The target was the UPF0102 protein C7438_1353, from Bacillota: MRAFETGRLGEALARRYLEERGYRIVGQNIRFRFGEIDLVATRDDYLVFVEVKTRRREGNFGTGREAVTPRKSSRLVRLAQAYVLRYGCDGRRIRFDVIEVVLDVRRRKARVLHLPNAFEM

We started from this antibody Fv, with each chain numbered sequentially: VH: EVQLVQSGAEVKKPGESLKISCKGSGYTFTQEWIGWVRQMPGKGLEWMGIIDTLFDDTRYSPSFQGQVTISADKSITTAYLQWSSLKASDTAMYYCAREAWISYVDVYDLWGQGTLVTVSS VL: DIVMTQTPLSSPVTLGQPASISCRSSQSLVDSEGYTYLSWLQQRPGQPPRLLIYEASNRFSGVPDRFSGSGAGTDFTLKISRVEAEDVGVYYCMQAFEEPYTFGGGTKVEIK

This is the structural model for those sequences.
Amino acid sequence: MRAFETGRLGEALARRYLEERGYRIVGQNIRFRFGEIDLVATRDDYLVFVEVKTRRREGNFGTGREAVTPRKSSRLVRLAQAYVLRYGCDGRRIRFDVIEVVLDVRRRKARVLHLPNAFEM
Amino acid sequence: EVQLVQSGAEVKKPGESLKISCKGSGYTFTQEWIGWVRQMPGKGLEWMGIIDTLFDDTRYSPSFQGQVTISADKSITTAYLQWSSLKASDTAMYYCAREAWISYVDVYDLWGQGTLVTVSS
Amino acid sequence: DIVMTQTPLSSPVTLGQPASISCRSSQSLVDSEGYTYLSWLQQRPGQPPRLLIYEASNRFSGVPDRFSGSGAGTDFTLKISRVEAEDVGVYYCMQAFEEPYTFGGGTKVEIK
């Protein structure tokens, strides 16, 4: 599976994951001149900007064990500000989440790790 | 309390249908997978198959493909194992087990109490 | 299918003495990221299996420290440093490296 197709699958799985947990997806692949927001979701009093990181776990090749470490992204913060300027936040609190999607090709499994509130503005 | 609670013991005749249940509670049901394991009287453990409770993907051991149906109803956090026509050789203890993702490894970390199925004429 | 071979089939042991159980897989259980898909399960008489060790050597929560796992690749060992009466039961190794998941034949630990 090529990288483009892997990223699309990862975003679809992340979207399904959130929907199953009561999130409403209000935006997907929201583009601005300086970047794109993978997913925008609401639940309760939160407007949540989601970065989806997708990787493949394959056969005999790899770089060792990997883990998602939350890092502040100035690009995602700027994109969120642009989103709120264009669409509003409807009084909701802003949250930034990271979702890691691990595609285990050999075992034909997908696992989704959701890191709510991964960083602050 | 995190637990898997299975339906009660069954006594059946050959040719009858049966659906046994495994209710997960105390955790997010769609976060983890549910597998089924058979233990014939006085014998070891045999993996029957597994269901991805988030994406509804079901897979079977080749030994059980076409012999049973694994399903889930996420609205009541319950997985099922089903036979359309029981045989005497289906007499066994049946366990459900949760396959959790612990530190990036899939592990059967929680087991139901078992359902004894007795099939005799 | 990955064949899991357990020895011994039976391990009678004197209370307070150690027990050692061996498990060999027909192929490596280590994935491309270095994770080992080997678990050890305990089944006490009349009870369901319970997890003792995952990833070959990691003790699961609530499992006494007298249980330890070791090994890599295809050869794995479960040790009980001092056997207690509650340790009577059948022990299984289990691989989740590839479907179908498979178990060892079991090792019965009993007090002599």

All the structures and binding outcomes here were estimated by computation, and none was measured.

## Candidate 1

We began with three heavy-chain substitutions, T28Y, L54F and F55L, and predicted binding improved. Heavy-chain Y28 rested against target R21, which the threonine had only grazed. At position 54, leucine had lain against target Y17 and E20, whereas phenylalanine covered target L13, R16 and E20, and its backbone hydrogen-bonded to R16. Meanwhile, heavy-chain L55 largely withdrew from L13 and R16.

In effect, the ring had moved one position along the loop, perhaps to a better seat on the target's helix, though we couldn't credit any one change. This candidate became the parent, the design on which the next substitutions were made.

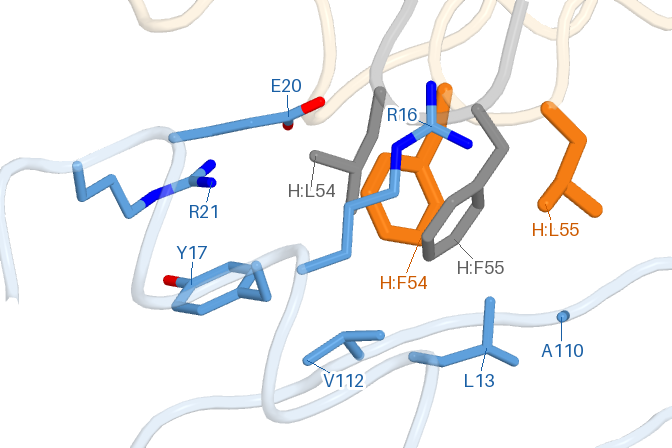
Heavy-chain L54F and F55L near target L13, R16, Y17 and E20, with old side chains in gray, new ones in orange and target residues in blue. In every panel, a dashed line is a polar contact in that particular model; the text follows the consensus of the predictions, so the two can differ.

## Candidate 2

Next came heavy-chain L55V with light-chain D31I and Y101E, and computed binding went down sharply. In the parent, light-chain D31 had formed a salt bridge with target R57, and light-chain Y101 had hydrogen-bonded to target R107 and K109. Losing those interactions may have mattered, but the candidate couldn't be placed reliably on the target, so we had no new contacts to inspect.

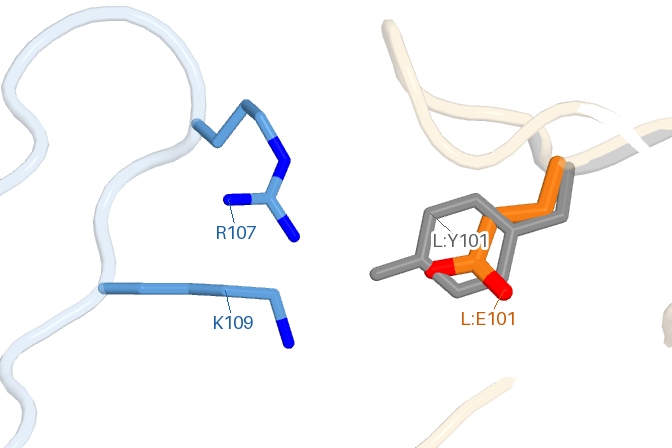
Light-chain Y101E, laid onto the parent's pose, beside target R107 and K109.

## Candidate 3

Heavy-chain F54W and R59E, together with light-chain F97D, gave a far poorer predicted binder. You might have expected the acids to help, since heavy-chain R59 had sat near target K109, and light-chain F97 against target R106. But R59 had also hydrogen-bonded to the backbone of target R107 and R108, and tryptophan may have been too bulky for the site of heavy-chain F54. Without a trustworthy structure, these remained guesses.

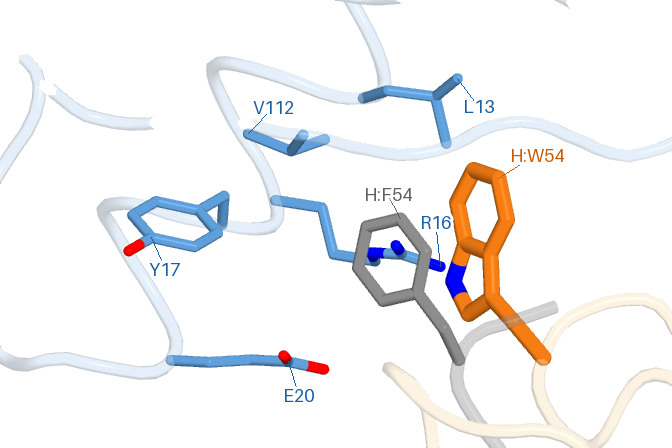
Heavy-chain F54W with target L13, R16, Y17, E20 and V112.

## Candidate 4

With heavy-chain W33P and light-chain E33T, the antibody was predicted to bind far better. The tryptophan had leaned on target K109, while the proline merely brushed target R111. The glutamate gave up salt bridges to target R55 and R57, and the threonine settled against target E58 instead.

How could giving up so much have helped? Elsewhere, heavy-chain F54 gained contact with target V112, and heavy-chain L55 with target L13, so the loops may have seated better on the hydrophobic patch. The local contacts didn't explain the gain, and neither substitution was tested alone. We carried both forward in the new parent.

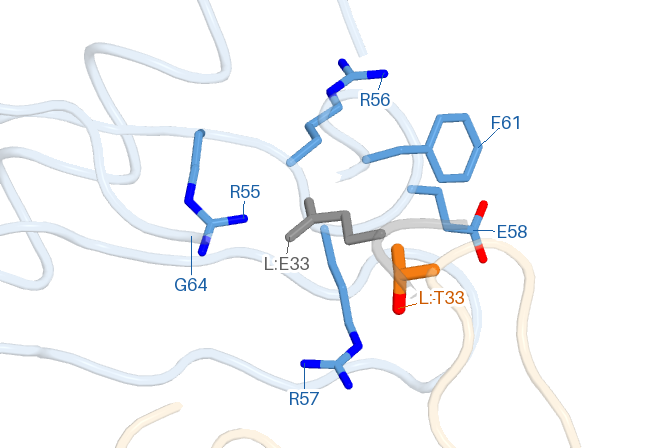
Light-chain E33T among target R55, R57 and E58.

## Candidate 5

The heavy-chain pair F29Y and T30A was computed to be unfavorable. The new tyrosine reached target R21, where the phenylalanine had made no lasting contact. Alanine, however, had no hydroxyl to keep the threonine's hydrogen bond to target E20. Heavy-chain Y28 also came off R21, and heavy-chain Q31 and E32 lost their bonds to target R111. One new contact apparently didn't pay for disturbing the loop.

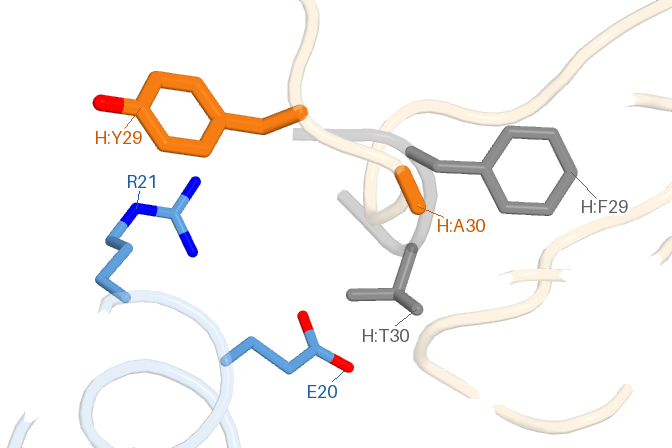
Heavy-chain F29Y and T30A beside target E20 and R21.

## Candidate 6

A single substitution, heavy-chain W101E, greatly reduced predicted binding. The tryptophan had spread across target V102, R111 and L113. Glutamate made a salt bridge to R111 but left both hydrophobic residues, and heavy-chain Q31, E32 and E99 lost their own bonds to that arginine. This suggested that a broad nonpolar surface was worth more here than another charge pair.

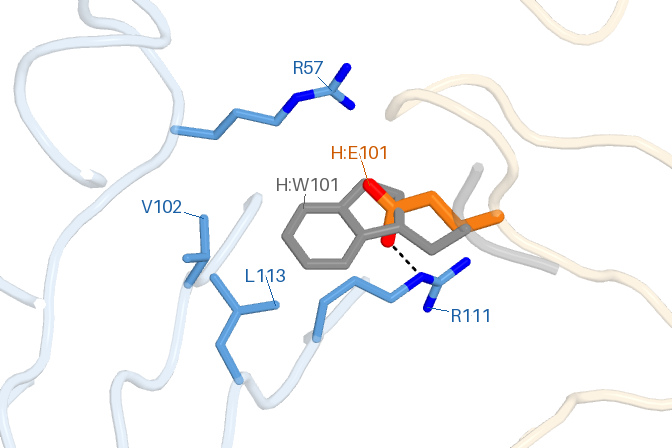
Heavy-chain W101E with target V102, R111 and L113.

## Candidate 7

Heavy-chain P33S and L55N made a much poorer predicted binder, and no dependable complex emerged. In the parent, the leucine had nestled against target L13, K109 and A110, a largely nonpolar contact that asparagine would probably suit less well. The proline had hardly met the target, so its value, if any, may have lain in stiffening the backbone.

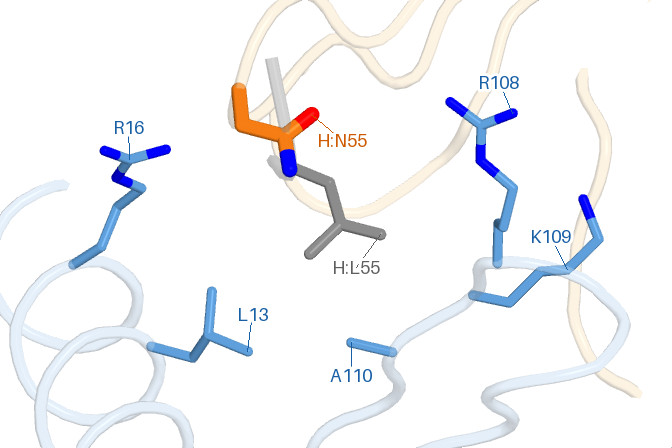
Heavy-chain L55N, laid onto the parent's pose, near target L13, K109 and A110.

## Candidate 8

When heavy-chain Y28I and F54L were combined with light-chain F97D, computed binding fell steeply. Isoleucine still touched target R21. Leucine kept target L13 and reached A110, but lost the ring's packing against R16, Y17 and V112. The aspartate traded packing on target R106 for a salt bridge, while light-chain Y101 lost its hydrogen bond to target R107. Removing three aromatic rings plausibly cost too much packing, though we couldn't apportion the loss.

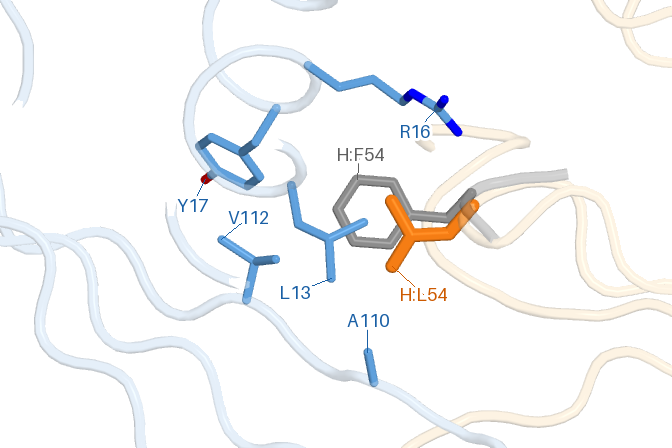
Heavy-chain F54L among target L13, R16, Y17, A110 and V112.

## Candidate 9

Heavy-chain Y28T, Y104D and D106T were computed to be strongly unfavorable. Threonine at 28 scarcely reached target R21. Aspartate at 104 gained a salt bridge to target R111 but gave up the tyrosine's contact with target L113. Threonine at 106 lost the salt bridges to both target R107 and R111. Moving the negative charge along the loop seemed not to make up for what had been removed.

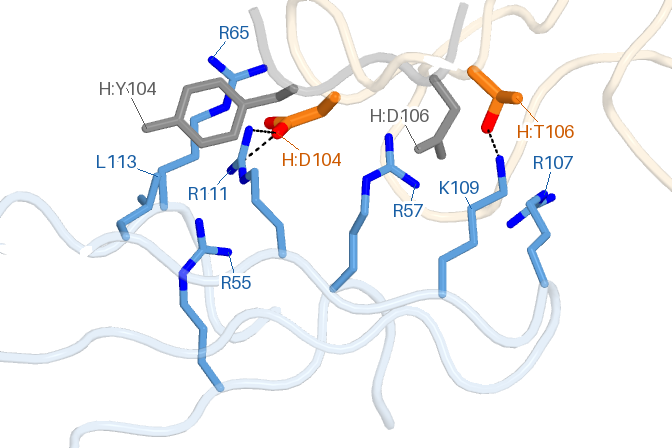
Heavy-chain Y104D and D106T with target R57, R107, K109, R111 and L113.

## Candidate 10

The candidate carrying heavy-chain Y28I and D106A plus light-chain Y37Q was predicted to bind far worse. Its position on the target was uncertain, so we could reason only from the parent. There, heavy-chain D106 had paired with target R107 and R111, while light-chain Y37 had lain against R107 and hydrogen-bonded to target R57. Taking two partners from R107 at once was a possible cause.

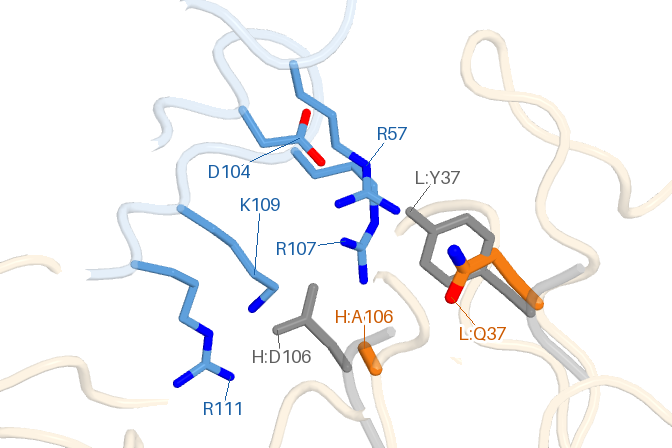
Heavy-chain D106A and light-chain Y37Q, laid onto the parent's pose, near target R57, R107 and R111.

## Candidate 11

Heavy-chain A100G with light-chain F97D left predicted binding essentially unchanged. The glycine's backbone hydrogen-bonded to target R111, which alanine had only skimmed. The aspartate again swapped packing for a salt bridge at target R106, and light-chain Y101 again lost its bond to target R107. Gains and losses may have cancelled, and we kept the parent. Evidently F97D could be tolerated, at least in this pairing.

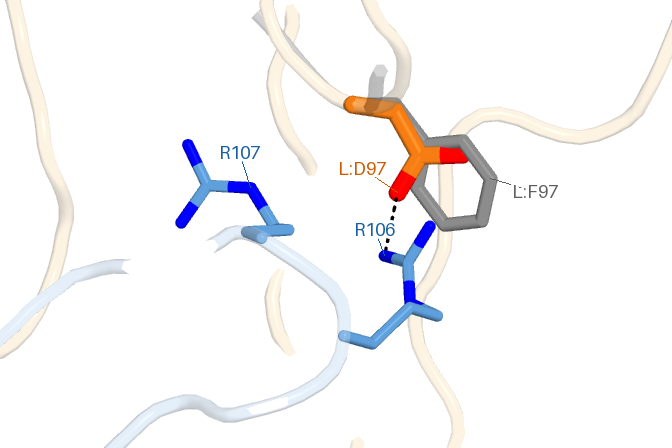
Light-chain F97D beside target R106 and R107.

## Candidate 12

Then heavy-chain F54L appeared on its own, and predicted binding was reduced. Leucine kept the backbone hydrogen bond to target R16 and touched target L13 and A110, but it no longer lay against R16, Y17 or V112. That supported the idea that a phenyl ring fitted this patch better. The drop was smaller than in candidate 8, so the accompanying substitutions had probably added to the loss there.

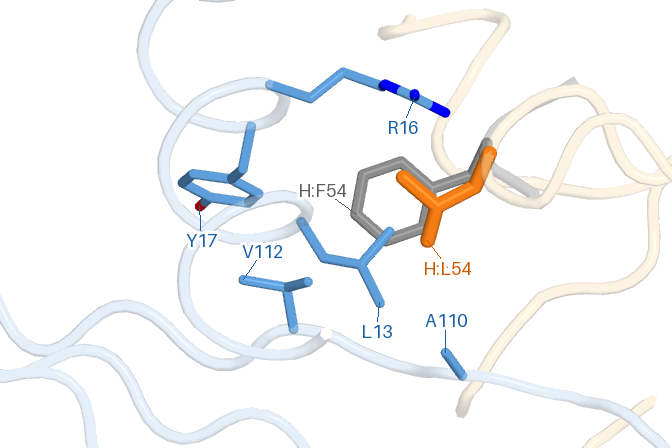
Heavy-chain F54L with target L13, R16, Y17, A110 and V112.

## Candidate 13

With heavy-chain P33Q, F54L and Y104D, computed binding went down a long way. Glutamine added a hydrogen bond to target K109, but leucine shed the same packing as before. The aspartate left target L113, this time without gaining a salt bridge, and the backbones of heavy-chain Q31 and E99 let go of target R111. These further losses may have compounded the cost of F54L.

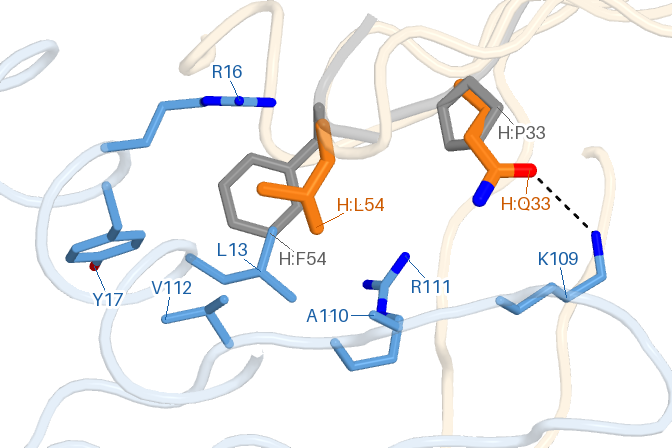
Heavy-chain F54L and P33Q near target L13, Y17, K109, R111 and V112.

## Candidate 14

Two changes of charge, heavy-chain Y28E and E32R, produced a far poorer predicted binder. Glutamate at 28 replaced the ring's contact with a salt bridge to target R21. Arginine at 32 lost the salt bridge to target R111 and found no stable partner, and heavy-chain Q31 and E99 lost their backbone bonds to R111 too. Repulsion between the two arginines was a reasonable suspicion, although E32R was never isolated.

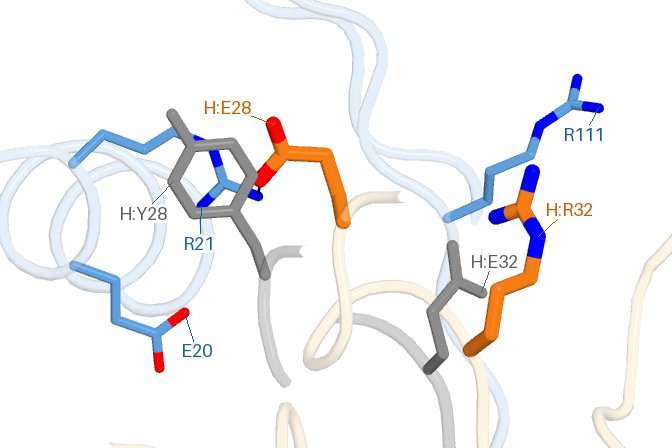
Heavy-chain Y28E and E32R with target E20, R21 and R111.

## Candidate 15

Heavy-chain W101S with light-chain Y37F and E99R was computed to be highly unfavorable. Serine stayed against target R111 but, like the earlier glutamate, missed V102 and L113. Phenylalanine still met target R107, yet lacked the hydroxyl to bond with target R57. The new arginine bonded to the backbone of R107, while bringing positive charge to an already basic region. Given candidate 6, the missing tryptophan was a likely contributor.

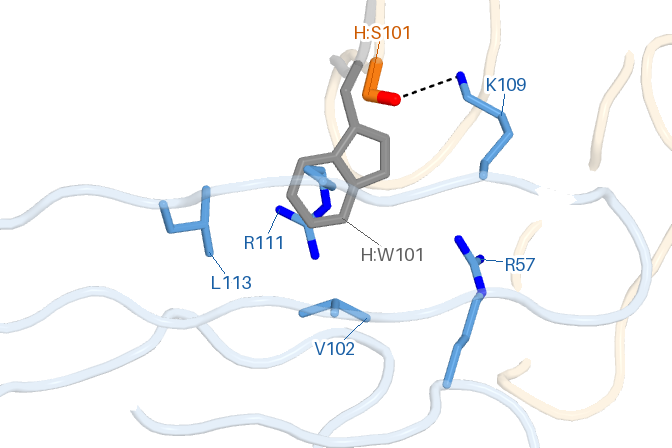
Heavy-chain W101S among target V102, R111 and L113.

## Candidate 16

Heavy-chain Q31Y, by itself, gave a better predicted binder. Glutamine had touched target Y17 and R21, with a hydrogen bond to target E20 and another from its backbone to target R111. Tyrosine gave up those bonds but lay across target Y17, R111 and V112 and hydrogen-bonded to the backbone of V112. Its ring apparently extended the packing beside heavy-chain F54, with the hydroxyl as a polar anchor. We kept this substitution.

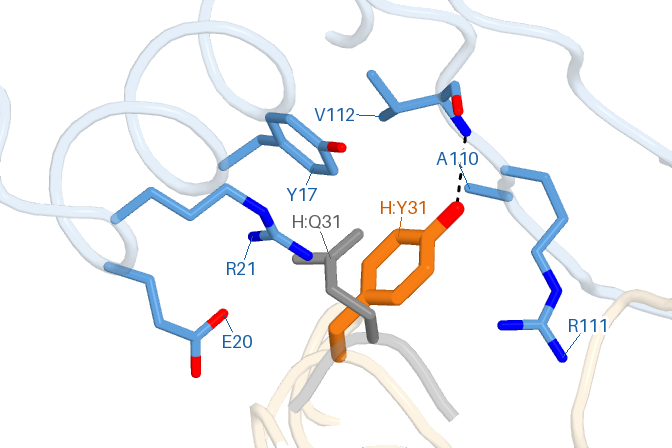
Heavy-chain Q31Y with target Y17, E20, R21, R111 and V112.

## What the predictions favored

Candidate 16 was the best design overall and was predicted to bind far better than the starting antibody. It carried heavy-chain T28Y, Q31Y, W33P, L54F and F55L, along with light-chain E33T.

This was its sequence: VH: EVQLVQSGAEVKKPGESLKISCKGSGYYFTYEPIGWVRQMPGKGLEWMGIIDTFLDDTRYSPSFQGQVTISADKSITTAYLQWSSLKASDTAMYYCAREAWISYVDVYDLWGQGTLVTVSS VL: DIVMTQTPLSSPVTLGQPASISCRSSQSLVDSTGYTYLSWLQQRPGQPPRLLIYEASNRFSGVPDRFSGSGAGTDFTLKISRVEAEDVGVYYCMQAFEEPYTFGGGTKVEIK

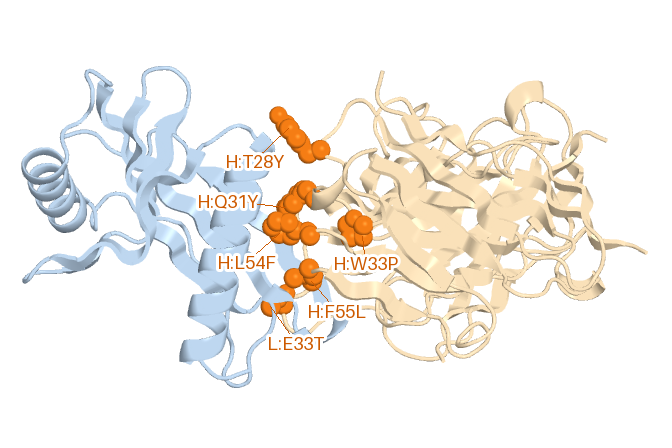
The whole final complex, with the target in pale blue, the binder in pale orange and the side chains that differ from the start as orange spheres.

So what did this target want? First, the predictions favored aromatic rings on its nonpolar patches: heavy-chain Y31 and F54 around target Y17 and V112, and heavy-chain W101 across target V102, R111 and L113. Single substitutions supported each of those. Heavy-chain Y28 against target R21, a hydrophobic heavy-chain L55 against target L13, heavy-chain P33 and light-chain T33 were favored too, but were tested only in combinations.

Second, the favored designs met the target's basic residues with well-placed acids and hydroxyls. Heavy-chain E32, E99 and D106 between them paired with target R107, K109 and R111. Light-chain D31 and Y37 held target R57, and light-chain Y101 bonded to R107 and K109. Every candidate that altered one of these was predicted to bind far worse, though always with other changes present. Not every salt bridge was needed, as light-chain E33T showed.

The things to avoid, on these predictions, were stripping target R107 and R111 of their partners and replacing the rings at heavy-chain 54 and 101 with smaller side chains. Even on so positively charged a surface, a new salt bridge didn't make up for a well-seated tryptophan.